# Mutating a nanobody against a Streptomyces GNAT family N-acetyltransferase

Target, the GNAT family N-acetyltransferase: MSNVSIVRADGADTEEVTSVLATGFHDDPVSCWIFPDEADRARLHPDFFRPFVELALAEGSVWTTADRAAVALWLPVDVTAHDEGPDLRTLYEPILGAYHADRIGAFDVRSTANHPTHTDHQYLPFVAVLPDRVGEGLGTALLTDRLDELDRQGVPSFLEASNERSAKLYARLGYAHLDVTTDLPGGPSLYPMWRDPAR

Starting nanobody, numbered sequentially: QVQLQESGGGLVQPGGSLRLSCAASGRTSSFYFASWFRQAPGKEREFVAVAFRYEAKTFYADSVQGRFTVSRDDAKNTVYLQMNSLKPEDTAVYYCAIFAFSGRGFFRWYWGQGTQVTVSS

Predicted starting complex, target first:
Amino acid sequence: MSNVSIVRADGADTEEVTSVLATGFHDDPVSCWIFPDEADRARLHPDFFRPFVELALAEGSVWTTADRAAVALWLPVDVTAHDEGPDLRTLYEPILGAYHADRIGAFDVRSTANHPTHTDHQYLPFVAVLPDRVGEGLGTALLTDRLDELDRQGVPSFLEASNERSAKLYARLGYAHLDVTTDLPGGPSLYPMWRDPAR
Amino acid sequence: QVQLQESGGGLVQPGGSLRLSCAASGRTSSFYFASWFRQAPGKEREFVAVAFRYEAKTFYADSVQGRFTVSRDDAKNTVYLQMNSLKPEDTAVYYCAIFAFSGRGFFRWYWGQGTQVTVSS
């Protein structure tokens, strides 16, 4: 844990960090629901994550271990922004086809409905560790580094846990469940969780 | 806030070419997903092309594949749409768009005002 270097990714890292996300989420319940066919998931997963990586590089931050074994994407939320509704379906239809875009759109609408609007915060849409590096504490190190900084800034954060194991990790890091779940039709539930900065 | 302004539309004969431009001003940090959409009279707005900034990836609607090329000049915050072998079915208002995180937790397109392209003999 103490020998893991955490670095901020830039545009030169785009392909590598996209690959870490695609690989690390391969068996994630939400990914399996969006891409139920394993071969389609393996082929299309990089194209699913690439827009988020590009957006985070441009408008937020992307953090990784120096050996590129774990990645986290962060996006700033400004609650004073005008609310015009979600639109991920229209991004993904030309990239992934209508079937997958429809599922992404259904997720988008439901996730958006449960996204907190009471104060500015940091949103963590994705954090992943390469499968052969799971259990080495890389995800914890990556998140702790960023959460320590958010604590210094007095900034809360929000995420949606896609399974119970990750929800328990986030709880140990100071995230609390909200009183809602995001339920995908014929699919898994996600658990919105909120973290106030430490004093 | 980003503002998008399209130009380069006009009247052209079938088989002709046009080059559309979209200039961004204001908060241009979001100009990484520069895209083109179009809307014909009585139809819904439809996707045409998108260019990613950090990876040399482009995607096109099937109806324009091989005929249209999207490109970017990041120094000028400008995206282009080269339209070749134009057909009457390409007649539409063409919109430049950027895809961004809204700040309220949404991901959505933000639109320019559009430029008319008319393909007619």

All structures and outcomes here are computed predictions that have not been tested experimentally.

## CDR2 and the tip of CDR3

After E55S + R104P, the first step, the predicted affinity was higher. In CDR2, serine gave up a salt bridge to the target's R50 but hydrogen-bonded to its E15 and E54. In CDR3, P104 left the target's A81 and D83 for its H115 and Y123. Proline restricts the backbone and may have steadied the loop, though either mutation could explain the gain. This variant became the parent.

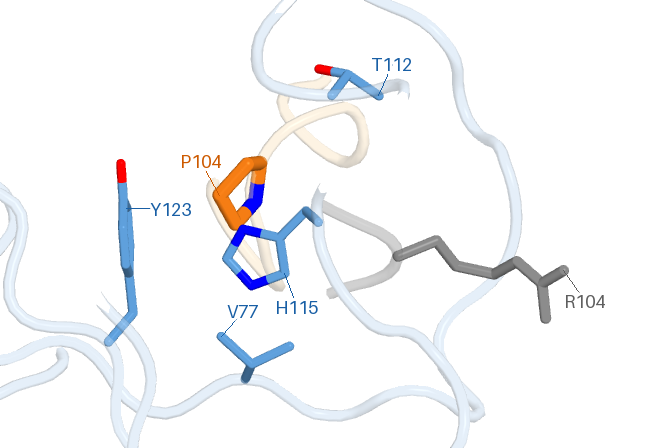
R104P, with the old binder laid onto the new pose, near target V77, T112, H115 and Y123; old side chains are gray, new ones orange and target residues blue. The close-ups each come from a single predicted structure, whose polar contacts are dashed; the text goes by what most predictions agree on, which may be fewer bonds.

The effect of Y54L + P104G + F106L on predicted binding was strongly negative. Leucine at CDR2 position 54 kept the target's E54 and L57 but no longer reached its G11 and T14. Flexible G104 lost the proline's contacts, and L106 found no lasting partner. The damage could not be assigned to one mutation.

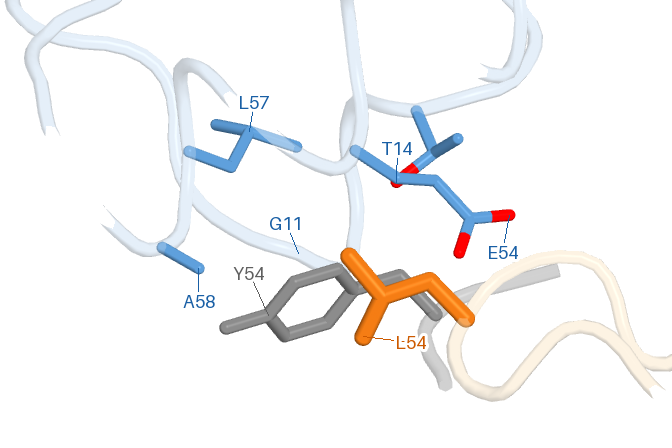
Y54L beside target G11, T14, E54, L57 and A58.

The binder bearing S29D + Y54V + R108I was predicted to engage the target far less tightly than the parent did. The short V54 lost the target's G11 and L57 and the backbone hydrogen bond to its E54. D29, in CDR1, put a negative charge near the target's E59, while I108, in CDR3, met the target's E84 without a complementary charge. Each was a plausible cost.

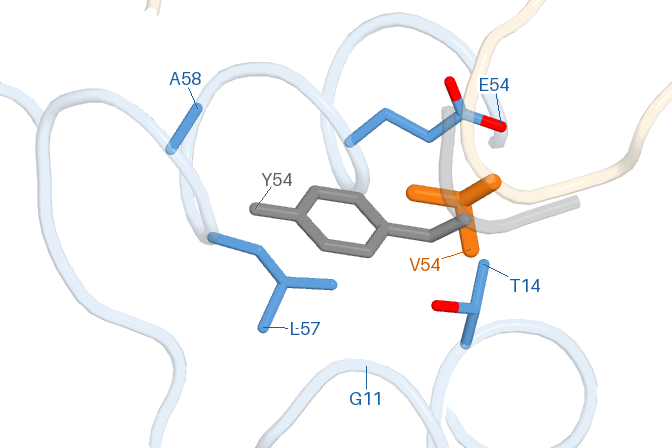
Y54V beside target G11, T14, E54, L57 and A58.

## The aromatic residues of CDR3

Our model suggested that S55N + F59I + F107I greatly hindered recognition of the target. In CDR3, F107 had rested against the target's F52 and L88, and isoleucine reached only L88, perhaps leaving a hydrophobic hollow underfilled. In CDR2, N55 kept the bond to the target's E15 but lost its R50 and E54, while I59 still touched its I95 and added P94.

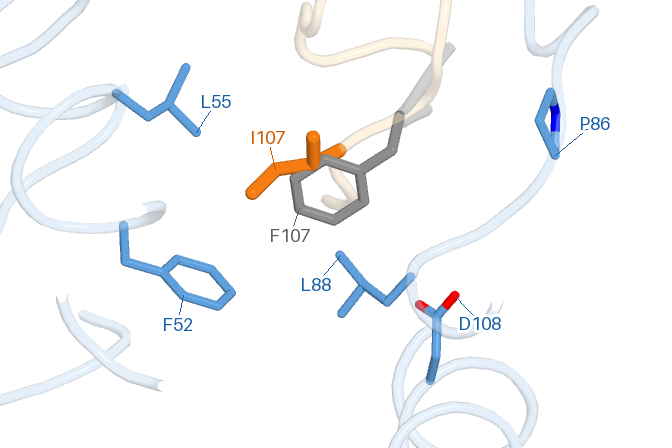
F107I among target F52, L55, P86, L88 and D108.

Variant F101E + G103S + R108I showed a large loss in predicted affinity. The model could not place this binder reliably, so its contacts could not be read. The parent's F101 lay against the target's L55 and L75, and a carboxylate would probably be costly among those leucines.

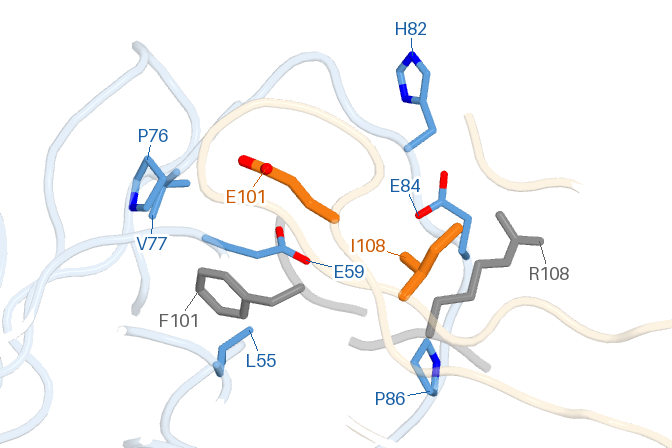
F101E and R108I, with the variant laid onto the parent's pose, near target L55, E59, P76, V77 and E84.

Under F99I + F101V + F106L, the predicted affinity moved downward. I99 kept the target's L91 but lost its L88, and V101 kept its L55 but lost L75. L106 picked up the target's Y123. The smaller side chains at 99 and 101 remained hydrophobic but apparently lacked the reach of the rings.

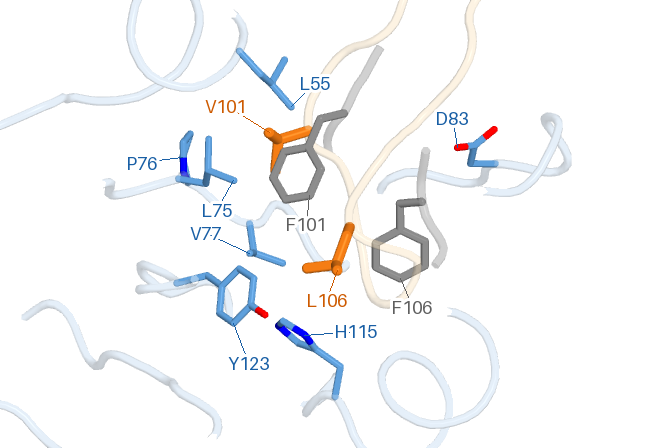
F101V and F106L near target L55, L75, V77, H115 and Y123.

## CDR1 and the helix carrying the target's E54 and E59

After S30R + Y32I + R108K, the predicted affinity was higher. R30 turned a hydrogen bond with the target's E59 into a salt bridge. I32 kept to the nonpolar L55 and A58 of that helix, and the binder's neighboring F33 gained the target's P51, E54 and L55. K108 stayed against the target's E84. A closer fit of CDR1 may explain the gain, and all three mutations passed into the new parent.

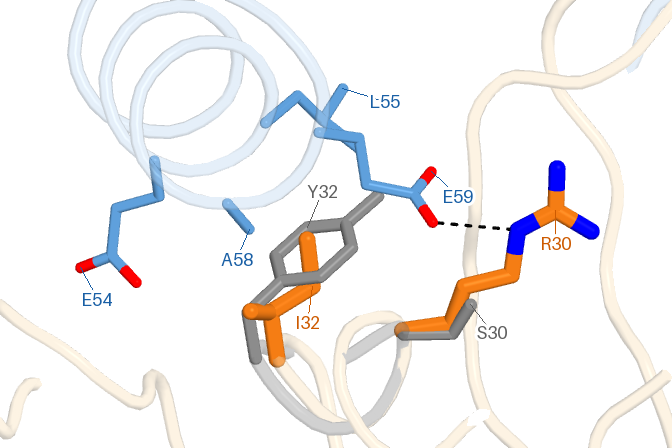
Y32I and S30R beside target E54, L55, A58 and E59.

The effect of Y54I + A100R + W109F on predicted binding was negative. I54 kept most of the tyrosine's contacts but lost the target's A58. R100, in CDR3, formed a salt bridge with the target's E59 while the binder's R27 and R30 lost theirs, so the new charge seemed merely to replace others. F109, at the base of CDR3, stayed on the target's T90 and L91.

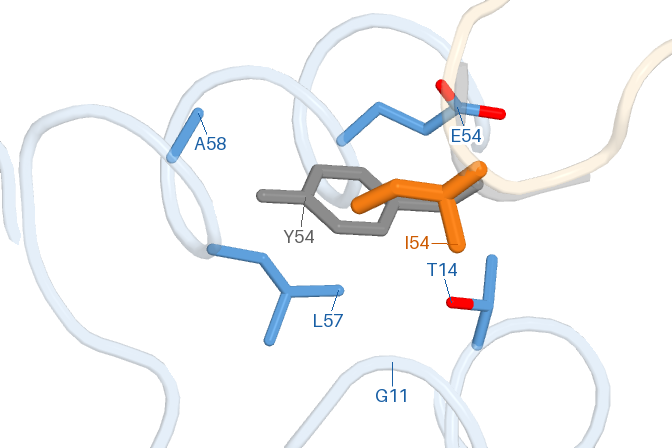
Y54I beside target G11, T14, E54, L57 and A58.

The binder bearing F33I + S102A + G105S was predicted to engage the target about as tightly as the parent did. I33 held the target's P51 and L55 while releasing its E54 and L91, suggesting that a ring was optional here. In CDR3, A102 remained peripheral, and S105 added a hydrogen bond to the backbone of the target's E84 without evident net benefit. The parent was kept.

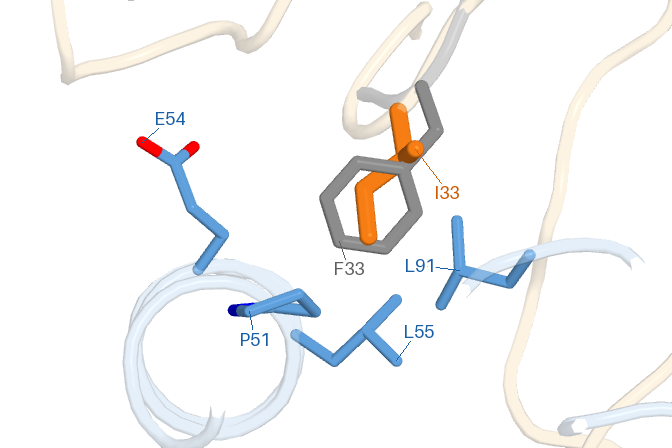
F33I beside target P51, E54, L55 and L91.

## Position 54 and the far end of CDR3

Our model suggested that Y54L + G105K + F107W greatly hindered recognition of the target. L54 lost the target's G11 and A58, and K105 leaned on its T112. W107 touched the same hydrophobic residues as the phenylalanine but lost the backbone hydrogen bond to the target's D87. The larger ring may have displaced the loop, since the binder's K108 and W109 also lost contacts.

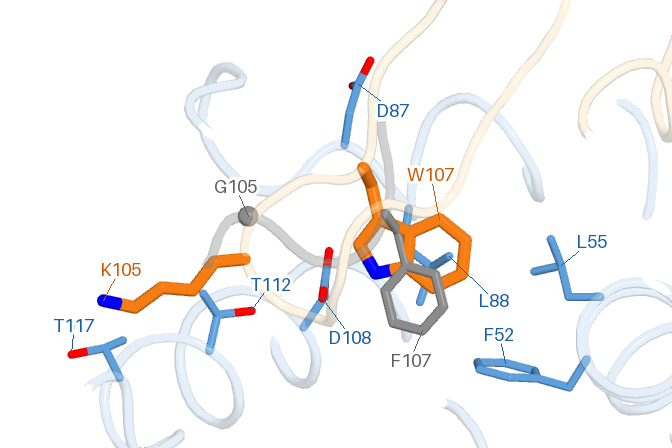
F107W and G105K near target F52, L55, D87, L88 and T112.

Variant Y54I + W109F showed a loss in predicted affinity. I54 again missed the target's A58, whereas F109 kept the target's D87, T90 and L91 and added a backbone hydrogen bond to D87. These small changes explained little, but the earlier loss had evidently not required A100R.

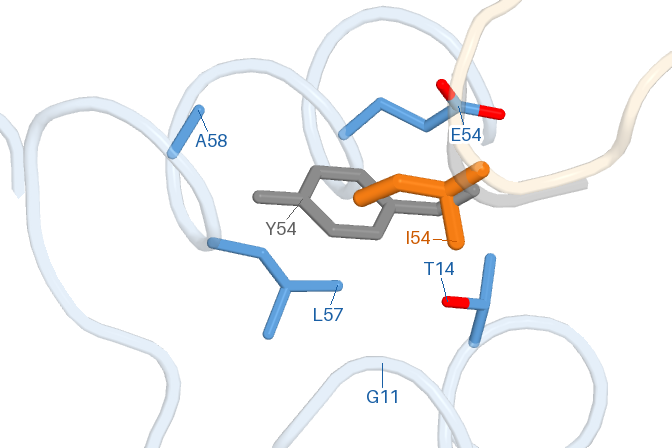
Y54I with target G11, T14, E54, L57 and A58.

Under R53N + S55T + F101H, the predicted affinity moved sharply downward. In CDR2, N53 and T55 both kept their backbone hydrogen bonds to the target's E54. The polar H101, however, left the target's strand at L75, P76 and V77 to hydrogen-bond with its E59, which lost its salt bridges to CDR1. Giving up that nonpolar surface was the likeliest cost.

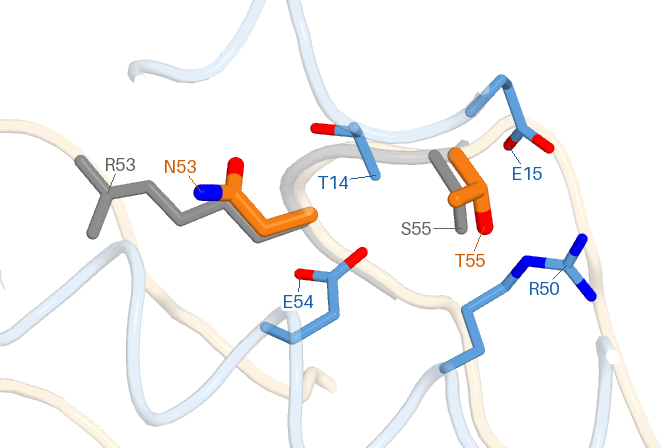
S55T and R53N near target T14, E15, R50 and E54.

After F106G + W109F, the predicted affinity was about the same, and the parent stayed. G106 only grazed the target's T112, so the ring at 106 seemed dispensable. F109 again held the target's D87, T90 and L91. Its tolerance here pointed to Y54I as the probable liability when those two were paired.

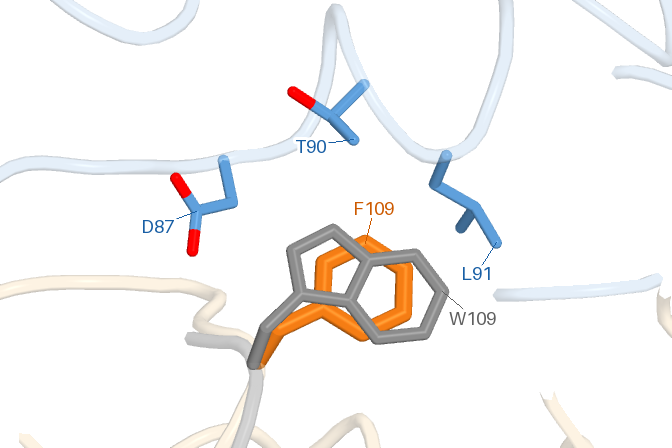
W109F beside target D87, T90 and L91.

## The loops around the target's E54 to E59

The effect of R27V + Y54R + S102Y on predicted binding was strongly negative. In CDR1, V27 could not keep the salt bridge to the target's E59, and the bulky Y102 moved in against its E59 and P76. R54 lost the target's T14 and A58 and formed no salt bridge with its E54. The whole pose shifted, making blame hard to assign.

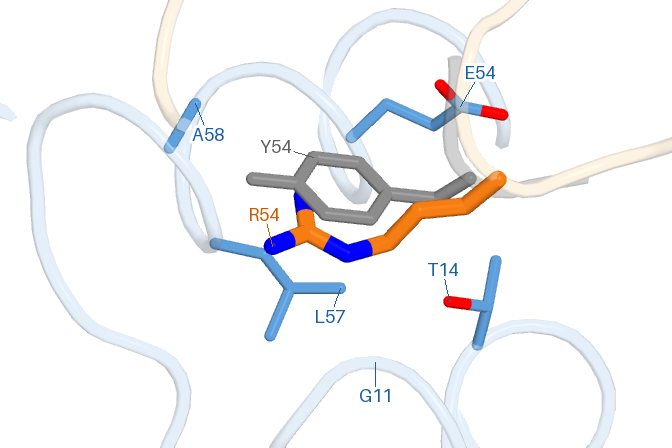
Y54R beside target G11, T14, E54, L57 and A58.

The binder bearing F33I + R53L + W109F was predicted to engage the target more tightly than the parent did, and it became the new parent. I33 sat on the target's P51 and L55, F109 added its backbone bond to the target's D87, and L53 kept the arginine's backbone bond to the target's E54. The binder's F99 gained the target's L55, while the salt bridges from CDR1 to the target's E59 disappeared. R53L was the only mutation not tried before, but the contacts did not single it out.

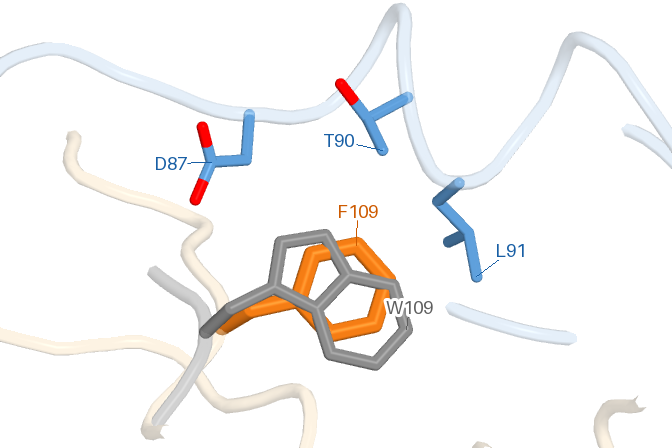
W109F with target D87, T90 and L91.

Our model suggested that Y54E + F101R + F107L greatly hindered recognition of the target. The binder's new E54 sat against the target's own E54, pairing like charges. R101 lost the target's L75, V77 and Y123. L107 retained only the target's L88, losing its F52, L55 and L75 and the backbone bond to D87. Repulsion and a depleted hydrophobic core probably both contributed.

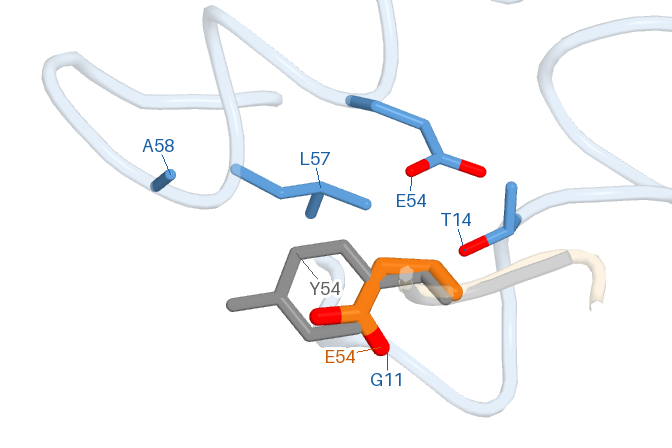
Y54E beside target G11, T14, E54, L57 and A58.

Variant I32N + A100T + K108S showed essentially no change in predicted affinity and was not carried forward. N32 gave up the target's E54 and L55 but, like T100, hydrogen-bonded to its E59. S108 touched the target's D83 in place of the lysine's glancing contacts. These positions appeared to accept small polar side chains.

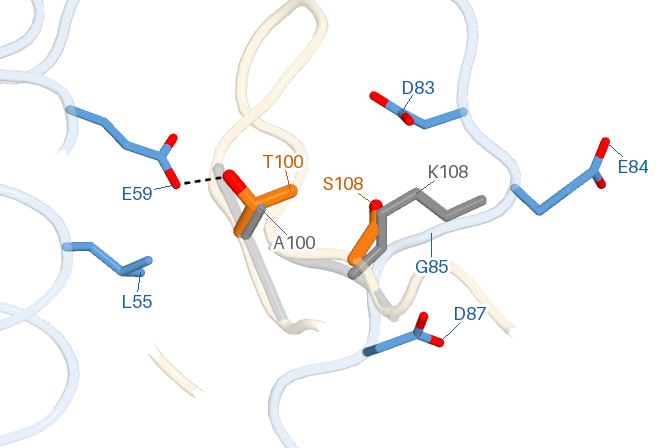
K108S and A100T near target L55, E59, D83, E84 and D87.

Under L53A + Y54L + F59W, the predicted affinity hardly moved, so the parent remained. A53 kept the backbone bond to the target's E54. L54 lost the target's G11 and A58, while W59 added its D47 alongside I95. Either the tryptophan compensated, or leucine at 54 cost little and the earlier Y54L variants had suffered mainly from their other mutations.

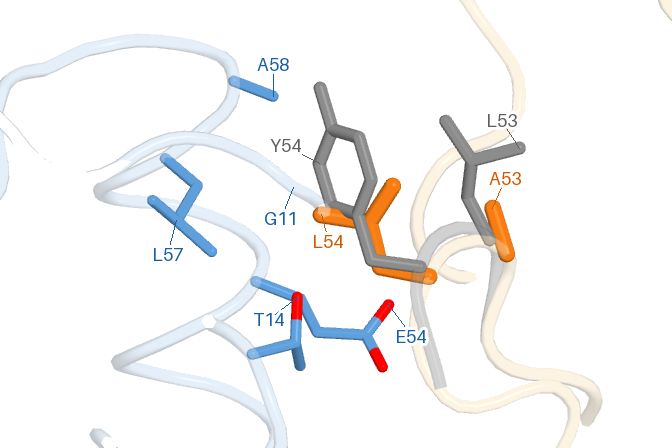
Y54L and L53A near target G11, T14, E54, L57 and A58.

## What the target wants from a binder

The best design carried S30R + Y32I + F33I + R53L + E55S + R104P + R108K + W109F. It was predicted to bind far better than the starting nanobody, with a confidently modelled interface.

Final sequence: QVQLQESGGGLVQPGGSLRLSCAASGRTSRFIIASWFRQAPGKEREFVAVAFLYSAKTFYADSVQGRFTVSRDDAKNTVYLQMNSLKPEDTAVYYCAIFAFSGPGFFKFYWGQGTQVTVSS

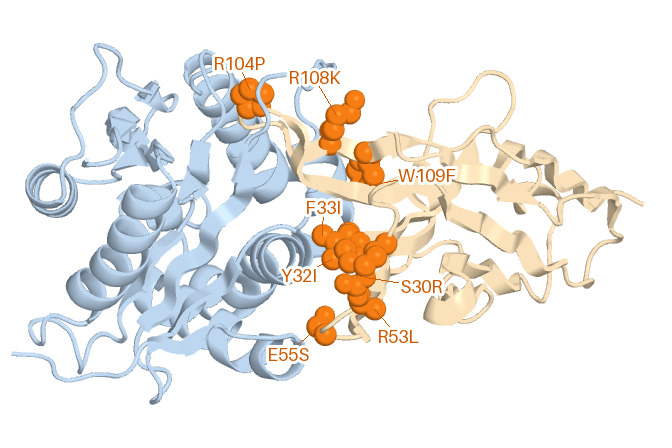
The final complex, with the target pale blue, the binder pale orange and side chains that differ from the start as orange spheres.

The predictions favor a hydrophobic core of binder F99, F101 and F107 over the target's F52, L55, L75, V77, L88 and L91. Every variant that replaced one of these rings fared worse, though always with other mutations present. They also favor P104 beside the target's H115, modest hydrophobic residues at 33 and 109, and F52 and F59 of the binder against the target's I95.

In CDR2, they favor backbone hydrogen bonds from positions 53 to 55 to the target's E54, with serine at 55. Tyrosine was the safest choice at 54, spanning the target's G11 to A58, although leucine was tolerated once. Positions 32, 106 and 108 looked permissive, and salt bridges to the target's E59 appeared optional.

The predictions argue against charged, polar or smaller residues at 101, either shrinking or enlarging F107, and charged or beta-branched residues at 54.